# Substitutions in a Nanobody Against a DUF4286 Protein

The target is a DUF4286 domain-containing protein from Marinifilaceae.

Target sequence: MIIYNTSYLIENSMEKDFCEWMKAKFIPLLKETGTFSSSYFCKVMVATEDDGLTYSLQLLFKNKDLFTKYLCSFEPRTKAVFQAKYKTDVMTFSTLLEEA

Starting nanobody, numbered sequentially along the chain: DVQLVESGGGLVQPGGSLRLSCAASGFTSRNAVEGWFRQAPGKEREFIGAIFVLFSVAYYADSEQGRFTISRDNSKNTLYLQMNSLRPEDTAVYYCAKRDVSGLSIHNPEPSEYWGQGTLVTVSS

In silico complex, binder last:
Amino acid sequence: MIIYNTSYLIENSMEKDFCEWMKAKFIPLLKETGTFSSSYFCKVMVATEDDGLTYSLQLLFKNKDLFTKYLCSFEPRTKAVFQAKYKTDVMTFSTLLEEA
Amino acid sequence: DVQLVESGGGLVQPGGSLRLSCAASGFTSRNAVEGWFRQAPGKEREFIGAIFVLFSVAYYADSEQGRFTISRDNSKNTLYLQMNSLRPEDTAVYYCAKRDVSGLSIHNPEPSEYWGQGTLVTVSS
């Protein structure tokens, strides 16, 4: 199991629109790739929201081959769609995890 | 900066084999996709396949028929394309490319993409 986690740092005022767009447009776009088996879109729980909010999108790939297919065939387009919507308004950070 | 130099192209008879190399110089990340493309005269550039360097796992275009193998020598920072059972329709300029994949960066710069100048492969009797 390979987990591709992306964290999104957003301003508090963006939360409703960001979540609506992620759920209605971006996550369905990702699901159309047919590469990951499950996804979780979660708000990161923190002690304070003074510096903004963090959301996590985890994509769960059964193996390295499926993740590599996503990365090679689809990610350039899906990243371009995200960048066209938010540019520098949303900061992102990604980590790649393997199930222990 | 990253520079990519392809080599190993040339004239080969149908049914023959050829191994292309793509040597990368400069700073490079293992969190990257490295791939092969080709462009036949009068046609659009065609994706052959790529490798995710961190996993050392290759992915091939759906049109690929199993005659080509992508591999990498990490110690030499060199990508390879082994081409077997070559046909006249494989005649093209072959390009390697590298795309850095974003990772641990709060200020995500746009992804960097690098291309070699190409190496000509001619398959003819």
């Amino acid at each position: 199991m390979i987990i591709y986690n992306t964290s999104y740092l957003i301003e508090n005022s963006m939360e409703k629109d960001f979540c609506e767009w992620m759920k209605a447009k971006f996550i369905p776009l990702l699901k159309e790739t047919g590469t990951f088996s499950s996804s979780y879109f979660c708000k990161v729980m923190v002690a304070t929201e003074d510096d903004g909010l963090t959301y996590s999108l985890q994509l769960l790939f059964k193996n390295k081959d499926l993740f590599t297919k996503y990365l090679c065939s689809f990610e350039p387009r899906t990243k371009a769609v995200f960048q066209a919507k938010y540019k520098t308004d949303v900061m992102t950070f990604s980590t790649l995890l393997e199930e222990a | 900066d990253v520079q990519l130099v392809e080599s190993g192209g040339g004239l080969v008879q149908p049914g023959g084999s050829l191994r292309l190399s793509c040597a990368a110089s400069g700073f490079t990340s293992r969190n990257a996709v490295e791939g092969w493309f080709r462009q036949a005269p009068g046609k659009e550039r065609e994706f052959i396949g790529a490798i995710f360097v961190l996993f050392s796992v290759a992915y091939y275009a759906d049109s690929e028929q199993g005659r080509f193998t992508i591999s990498r020598d990490n110690s030499k920072n060199t990508l390879y394309l082994q081409m077997n059972s070559l046909r006249p329709e494989d005649t093209a300029v072959y390009y390697c490319a590298k795309r850095d994949v974003s990772g641990l960066s709060i200020h995500n710069p746009e992804p960097s993409e690098y291309w070699g100048q190409g190496t000509l492969v001619t398959v003819s009797s």

All structures and outcomes described here are computational predictions rather than measurements.

## 1. F52D and Y59S

F52D with Y59S versus the starting design: a large predicted binding advantage to the starting design. In the binder's CDR2, F52 lies against target F67, L71 and L96, and Y59 against target K69, C72 and S73. The mutant cannot be placed reliably. Putting a charge in a hydrophobic patch and removing a broad ring could each be costly. The start remains the working design.

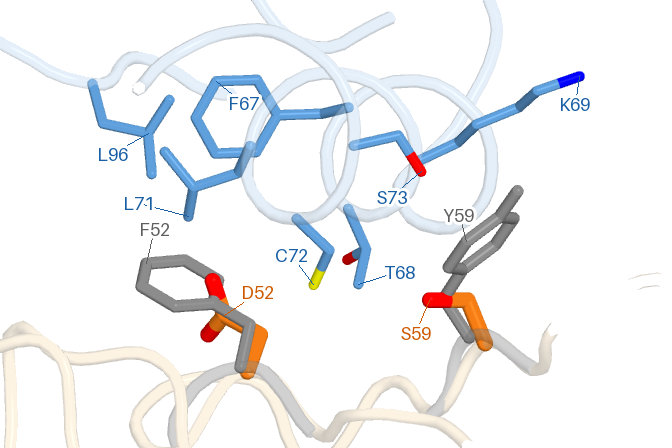
F52D and Y59S laid onto the earlier pose near target F67, L71 and C72, with old side chains gray, new ones orange and target residues blue. Only one of the repeated predictions is pictured each time, with dashes for its possible hydrogen bonds; only those that persist from model to model count as bonds in the text.

## 2. V33Y and V57R

When it comes to V33Y with V57R, predicted binding gets much worse. V33 in CDR1 meets target L71 and C72, while V57 in CDR2 meets target D65 and T68. No dependable pose emerges for the mutant. Both replacements are much larger than valine, so either may crowd this helical surface.

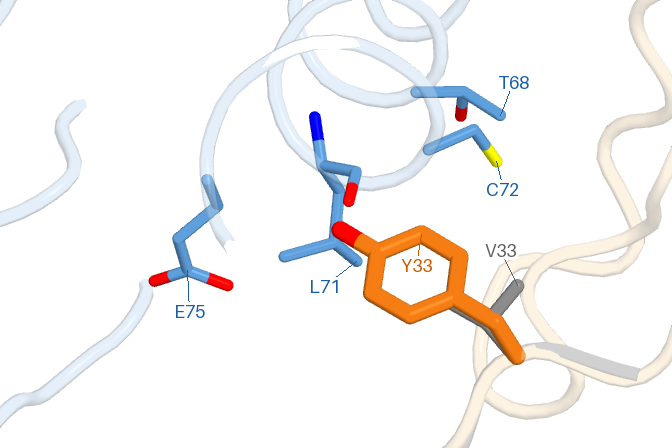
V33Y laid onto the earlier pose beside target T68, L71, C72 and E75.

## 3. L54S and F55L

Introducing L54S and F55L into CDR2 greatly decreases predicted affinity. L54 only grazes target L96, but F55 nestles among target I2, K64, F67 and L96. Leucine may fill that site less well than a flat ring, although the mutant's placement is uncertain and L54S could contribute.

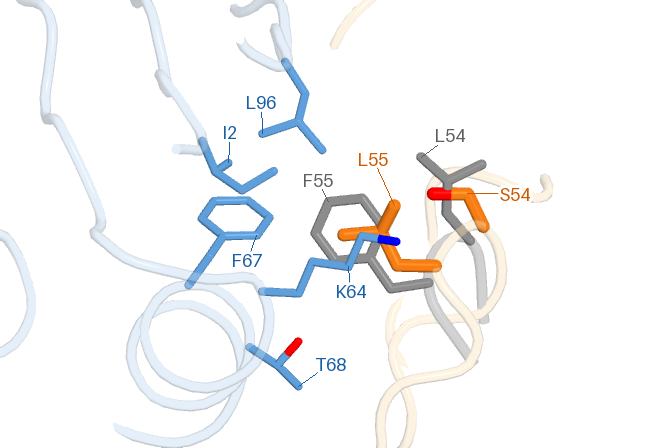
L54S and F55L with target I2, K64, F67 and L96.

## 4. I106P and P109G

I106P with P109G versus the working design: the predicted advantage goes to the mutant. In CDR3, I106 only brushes target M91, and P109, like both new residues, has no stable target contact. The gain appears at nearby binder L104, which now packs against target Y4, S94 and T95. Proline restricts a backbone and glycine frees it, so the pair may reshape the loop to suit the target's strands. Both substitutions enter the working design.

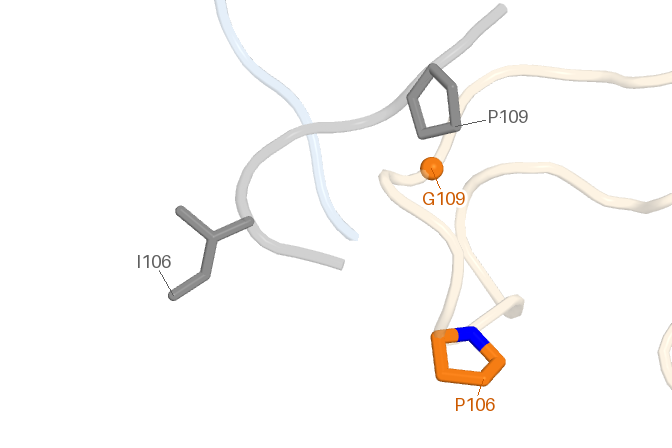
I106P and P109G, with the old binder laid onto the new pose and no target residue close enough to draw.

## 5. N108G and S112L

With N108G and S112L in CDR3, modelled binding gets worse. N108, which hydrogen-bonds to target T92 in the starting design, has no steady partner in the working design. G108 skims target Q83, K87, V90 and T92, and position 112 makes no lasting contact either way. Binder L104 loses its packing against target Y4 and S94, suggesting an unfavorable shift of the loop.

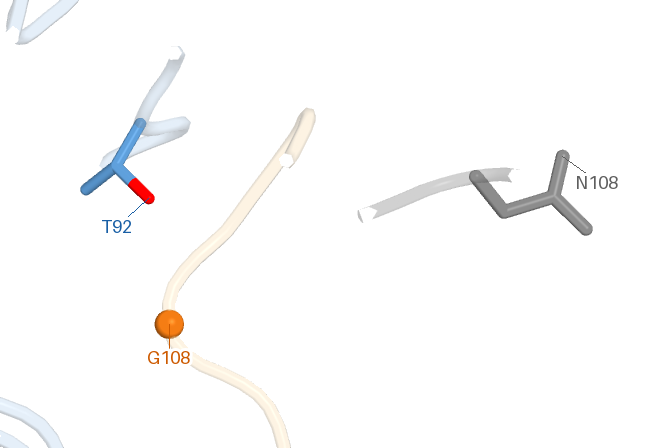
N108G near target T92, with the old binder laid onto the new pose.

## 6. V57T and R99Y

Introducing V57T and R99Y sharply lowers predicted affinity. R99 in CDR3 hydrogen-bonds to the backbone of target L71, forms a salt bridge with E75 and rests against P76. Y99 keeps none of this. T57 gives up packing against target D65 but adds a hydrogen bond to T68, and binder A50 gains contact with target C72. Losing the arginine's interactions is a plausible cause, though the pair does not isolate it.

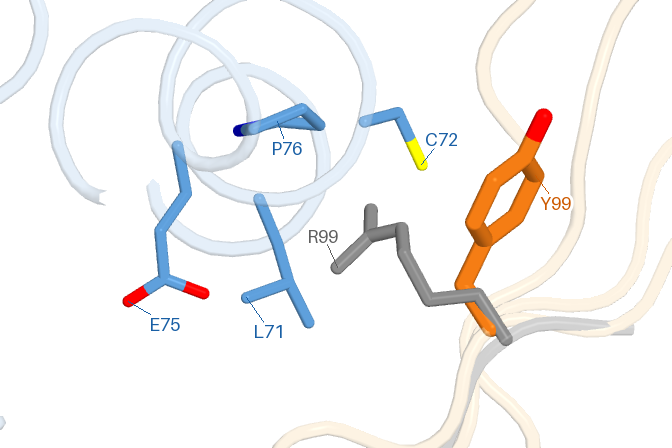
R99Y with target L71, C72, E75 and P76.

## 7. N31E and V57T

N31E with V57T versus the working design: advantage to the mutant in computed binding. In CDR1, N31 has no stable contact, whereas E31 lightly touches target L96. Threonine is shaped like valine but carries a hydroxyl, and T57 again trades packing against target D65 for a hydrogen bond to T68.

Elsewhere, binder V101 gains packing and a backbone hydrogen bond with target Y4. Against this, binder L104 leaves target Y4 and S94, binder V33 leaves target C72, and binder R99 approaches the like charge of target K79. Neither substitution can be credited alone, and both are carried forward.

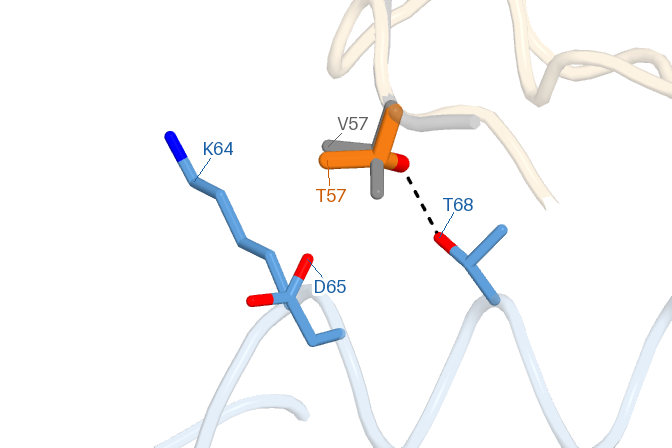
V57T with target K64, D65 and T68.

## 8. R99Y and S112L

As for R99Y with S112L, predicted binding gets far worse. Y99 again forfeits the contacts with target L71, E75 and P76, and L112 finds no partner. Binder V101 also loses target Y4, and binder L104 loses target M91. The recurring large loss suggests that arginine's reach and charge are worth more than relief from repulsion by target K79.

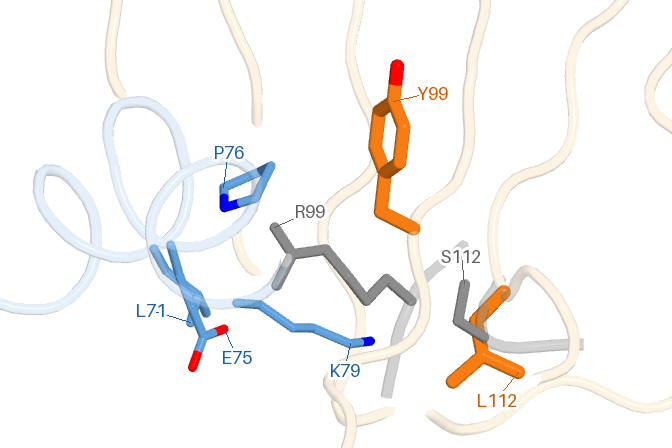
R99Y and S112L with target L71, E75, P76 and K79.

## 9. N108G and S112L

Introducing N108G and S112L into the updated working design decreases its predicted affinity. Unlike N108, G108 forms backbone hydrogen bonds with target K87 and V90, while position 112 stays unengaged. Binder S105, however, loses a hydrogen bond to the backbone of target T92. The new bonds may come at the expense of a better loop arrangement.

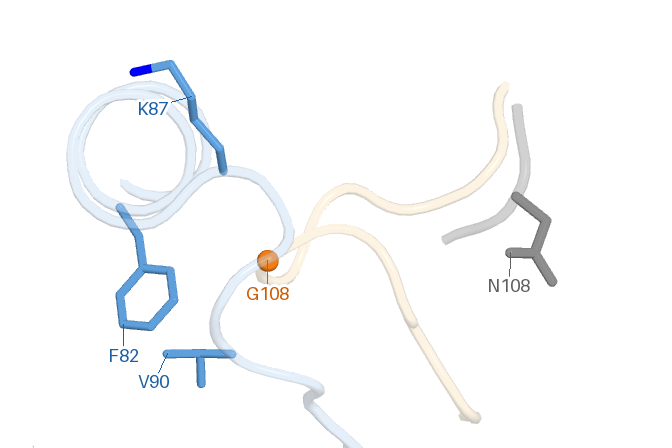
N108G near target F82, K87 and V90, with the old binder laid onto the new pose.

## 10. H107G and E113Y

H107G with E113Y versus the working design: the prediction favors the working design. In CDR3, H107 packs against target M91, whereas G107 merely brushes Q83, K87 and T88. Y113 grazes target P76, where E113 has no stable contact. Binder S105 again loses a bond to target T92. These glancing contacts, and renewed packing of binder V33 against target C72, apparently do not compensate.

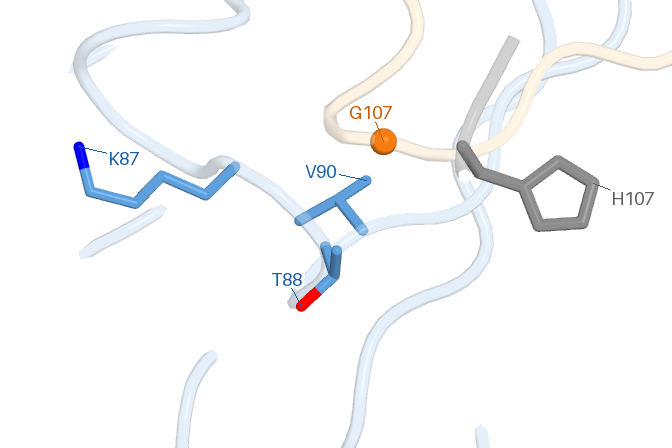
H107G near target K87, T88 and V90, with the old binder laid onto the new pose.

## 11. F55L and G103A

When it comes to F55L with G103A, computed binding gets much worse. L55 retains target K64 but loses I2, F67 and L96, consistent with leucine underfilling the hydrophobic site. In CDR3, A103 keeps glycine's backbone hydrogen bond with target S94, though nearby binder V101 loses its hold on target Y4. Either region could account for the decline.

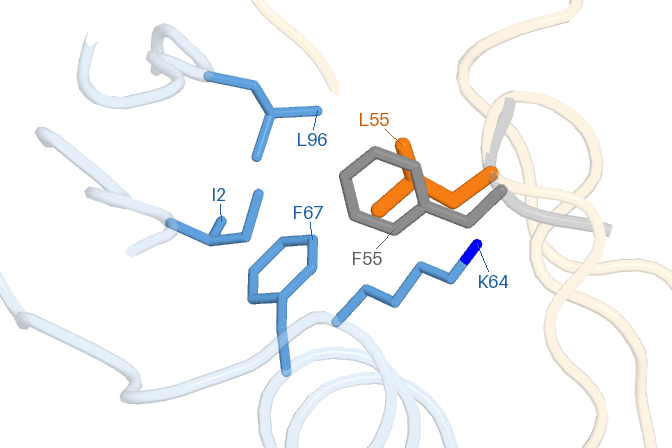
F55L with target I2, K64, F67 and L96.

## 12. F55R and Y59F

Introducing F55R and Y59F greatly reduces expected affinity. The mutant has no reliable pose, so only the old contacts guide interpretation. Arginine brings a charge to the site lined by target I2, F67 and L96, beside positively charged K64. Y59F removes only a hydroxyl, but its share of the loss is unknown.

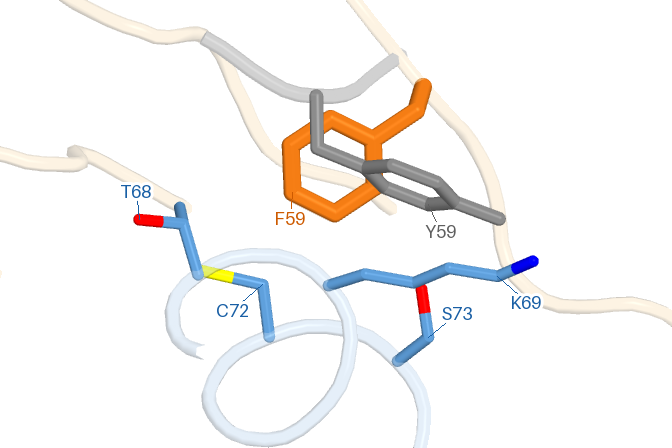
Y59F with target T68, K69, C72 and S73.

## 13. A58D and Y59P

A58D with Y59P versus the working design: a large predicted advantage to the working design. A58 lightly touches target T68, and Y59 covers target K69, C72 and S73. The mutant cannot be positioned with confidence. Proline removes both the aromatic ring and a backbone hydrogen-bond donor, possibly distorting this end of CDR2, while aspartate adds a charge at the interface's edge.

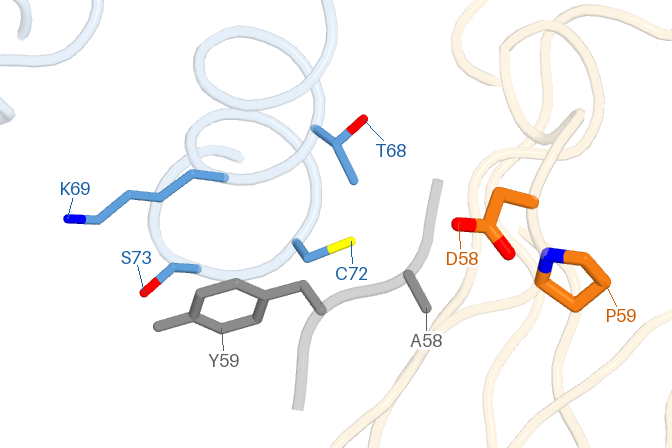
A58D and Y59P laid onto the earlier pose beside target T68, K69, C72 and S73.

## 14. G103A and H107N

With G103A and H107N, predicted binding gets worse. A103 preserves the backbone bond with target S94, but N107 loses histidine's packing against target M91. Binder L104 also leaves M91, and binder V101 loses its hydrogen bond to target Y4. The added methyl group, the missing ring or both may unsettle CDR3.

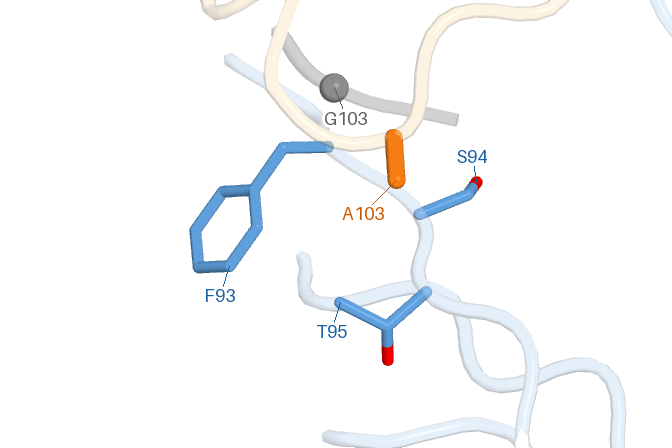
G103A with target F93, S94 and T95.

## 15. T57Y and H107S

Introducing T57Y and H107S lowers modelled affinity. Y57 packs against target D65 and T68 but lacks threonine's hydrogen bond, and S107 only skims target T88 and M91. Closer packing of binder E31 against target L96 seems insufficient to replace that bond and the histidine's contact.

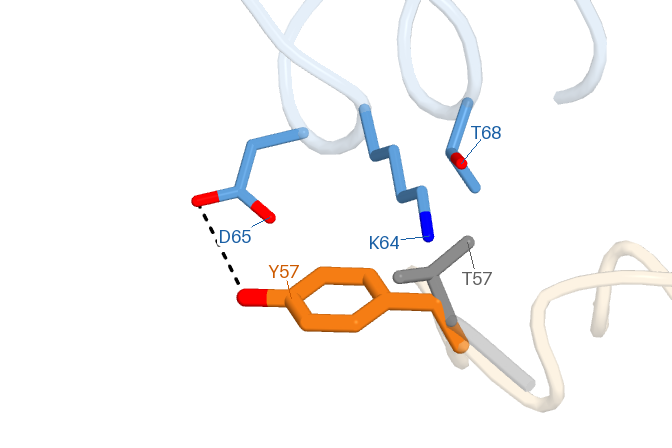
T57Y with target K64, D65 and T68.

## 16. T57R and R99Y

T57R with R99Y versus the working design: predicted binding strongly favors the working design. The substitutions remove both the threonine that bonds to target T68 and the arginine that engages target L71, E75 and P76. No trustworthy pose results. Each substitution has already appeared in a much poorer mutant, so both are suspect.

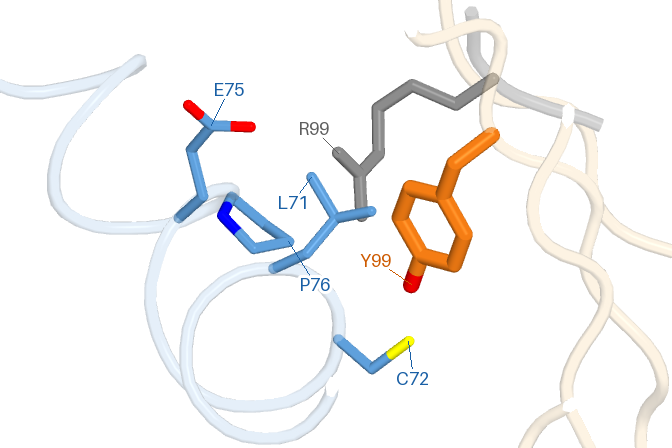
R99Y with target L71, C72, E75 and P76.

## 17. S102G and H107N

As for S102G with H107N, predicted binding stays about where it was. In CDR3, S102 brushes target S94 and T95, while G102 brushes Y4, K79 and S94. N107 loses target M91, and binder V101 and S105 lose hydrogen bonds, although binder P106 gains packing against target T88. The contacts do not readily explain the tie, and the working design is retained.

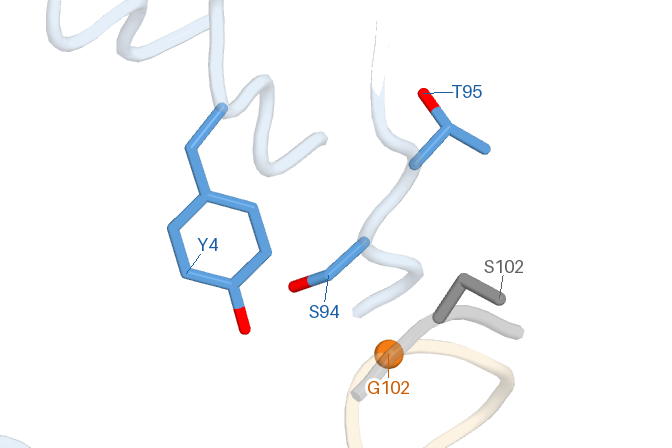
S102G with target Y4, S94 and T95.

## 18. Y59F and L104I

Introducing Y59F and L104I decreases predicted affinity. F59 keeps tyrosine's packing against target K69, C72 and S73. I104 meets target F93 instead of M91, and neighboring binder S105 loses a hydrogen bond to the backbone of target T92. Isoleucine's branching near the backbone may shift the loop, though a role for the lost hydroxyl cannot be excluded.

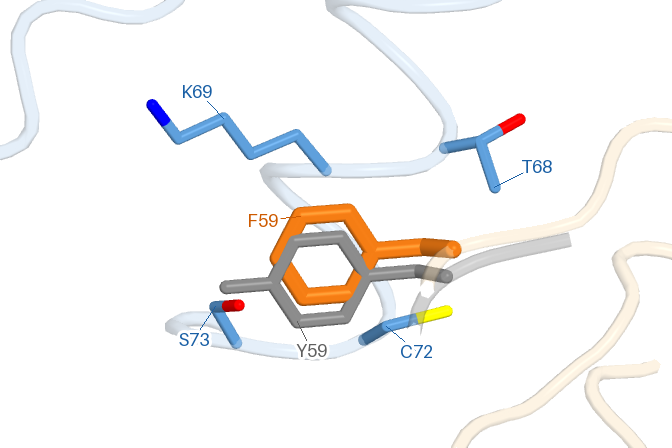
Y59F with target T68, K69, C72 and S73.

## The resulting design

The best design is mutant 7, which carries N31E, V57T, I106P and P109G. Its predicted binding is far better than that of the start, and its interface is modelled with moderate confidence.

Final sequence: DVQLVESGGGLVQPGGSLRLSCAASGFTSREAVEGWFRQAPGKEREFIGAIFVLFSTAYYADSEQGRFTISRDNSKNTLYLQMNSLRPEDTAVYYCAKRDVSGLSPHNGEPSEYWGQGTLVTVSS

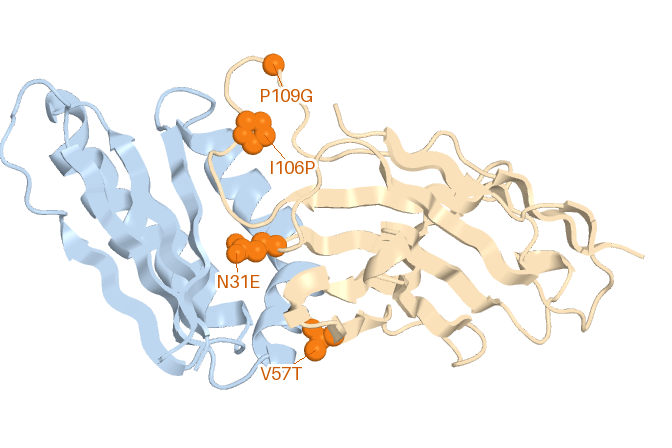
The whole final complex, with the target pale blue, the binder pale orange and side chains that differ from the start as orange spheres.

## What the target wants from a binder

Because the substitutions come in pairs, preferences at single positions are inferences. Along the target's helical face and adjoining hydrophobic patch, the predictions favor aromatic binder residues F52, F55 and Y59, with compact side chains at 33 and 57. Threonine at 57 supplies a hydrogen bond to target T68, and arginine at 99 reaches target E75 and the backbone of L71.

Along the target's strands, the predictions favor a CDR3 containing P106 and G109. Binder V101, G103 and S105 hydrogen-bond to target Y4, S94 and T92, respectively. Binder L104 and H107 pack against target M91, although the histidine can give way to asparagine when S102G accompanies it.

The predictions disfavor charged or smaller nonaromatic replacements for the CDR2 rings, bulky residues at 33 or 57, and tyrosine at 99. They also disfavor most of the further CDR3 changes tried, even those that create new contacts, so the better prospect is to preserve the loop's existing fit along the strands.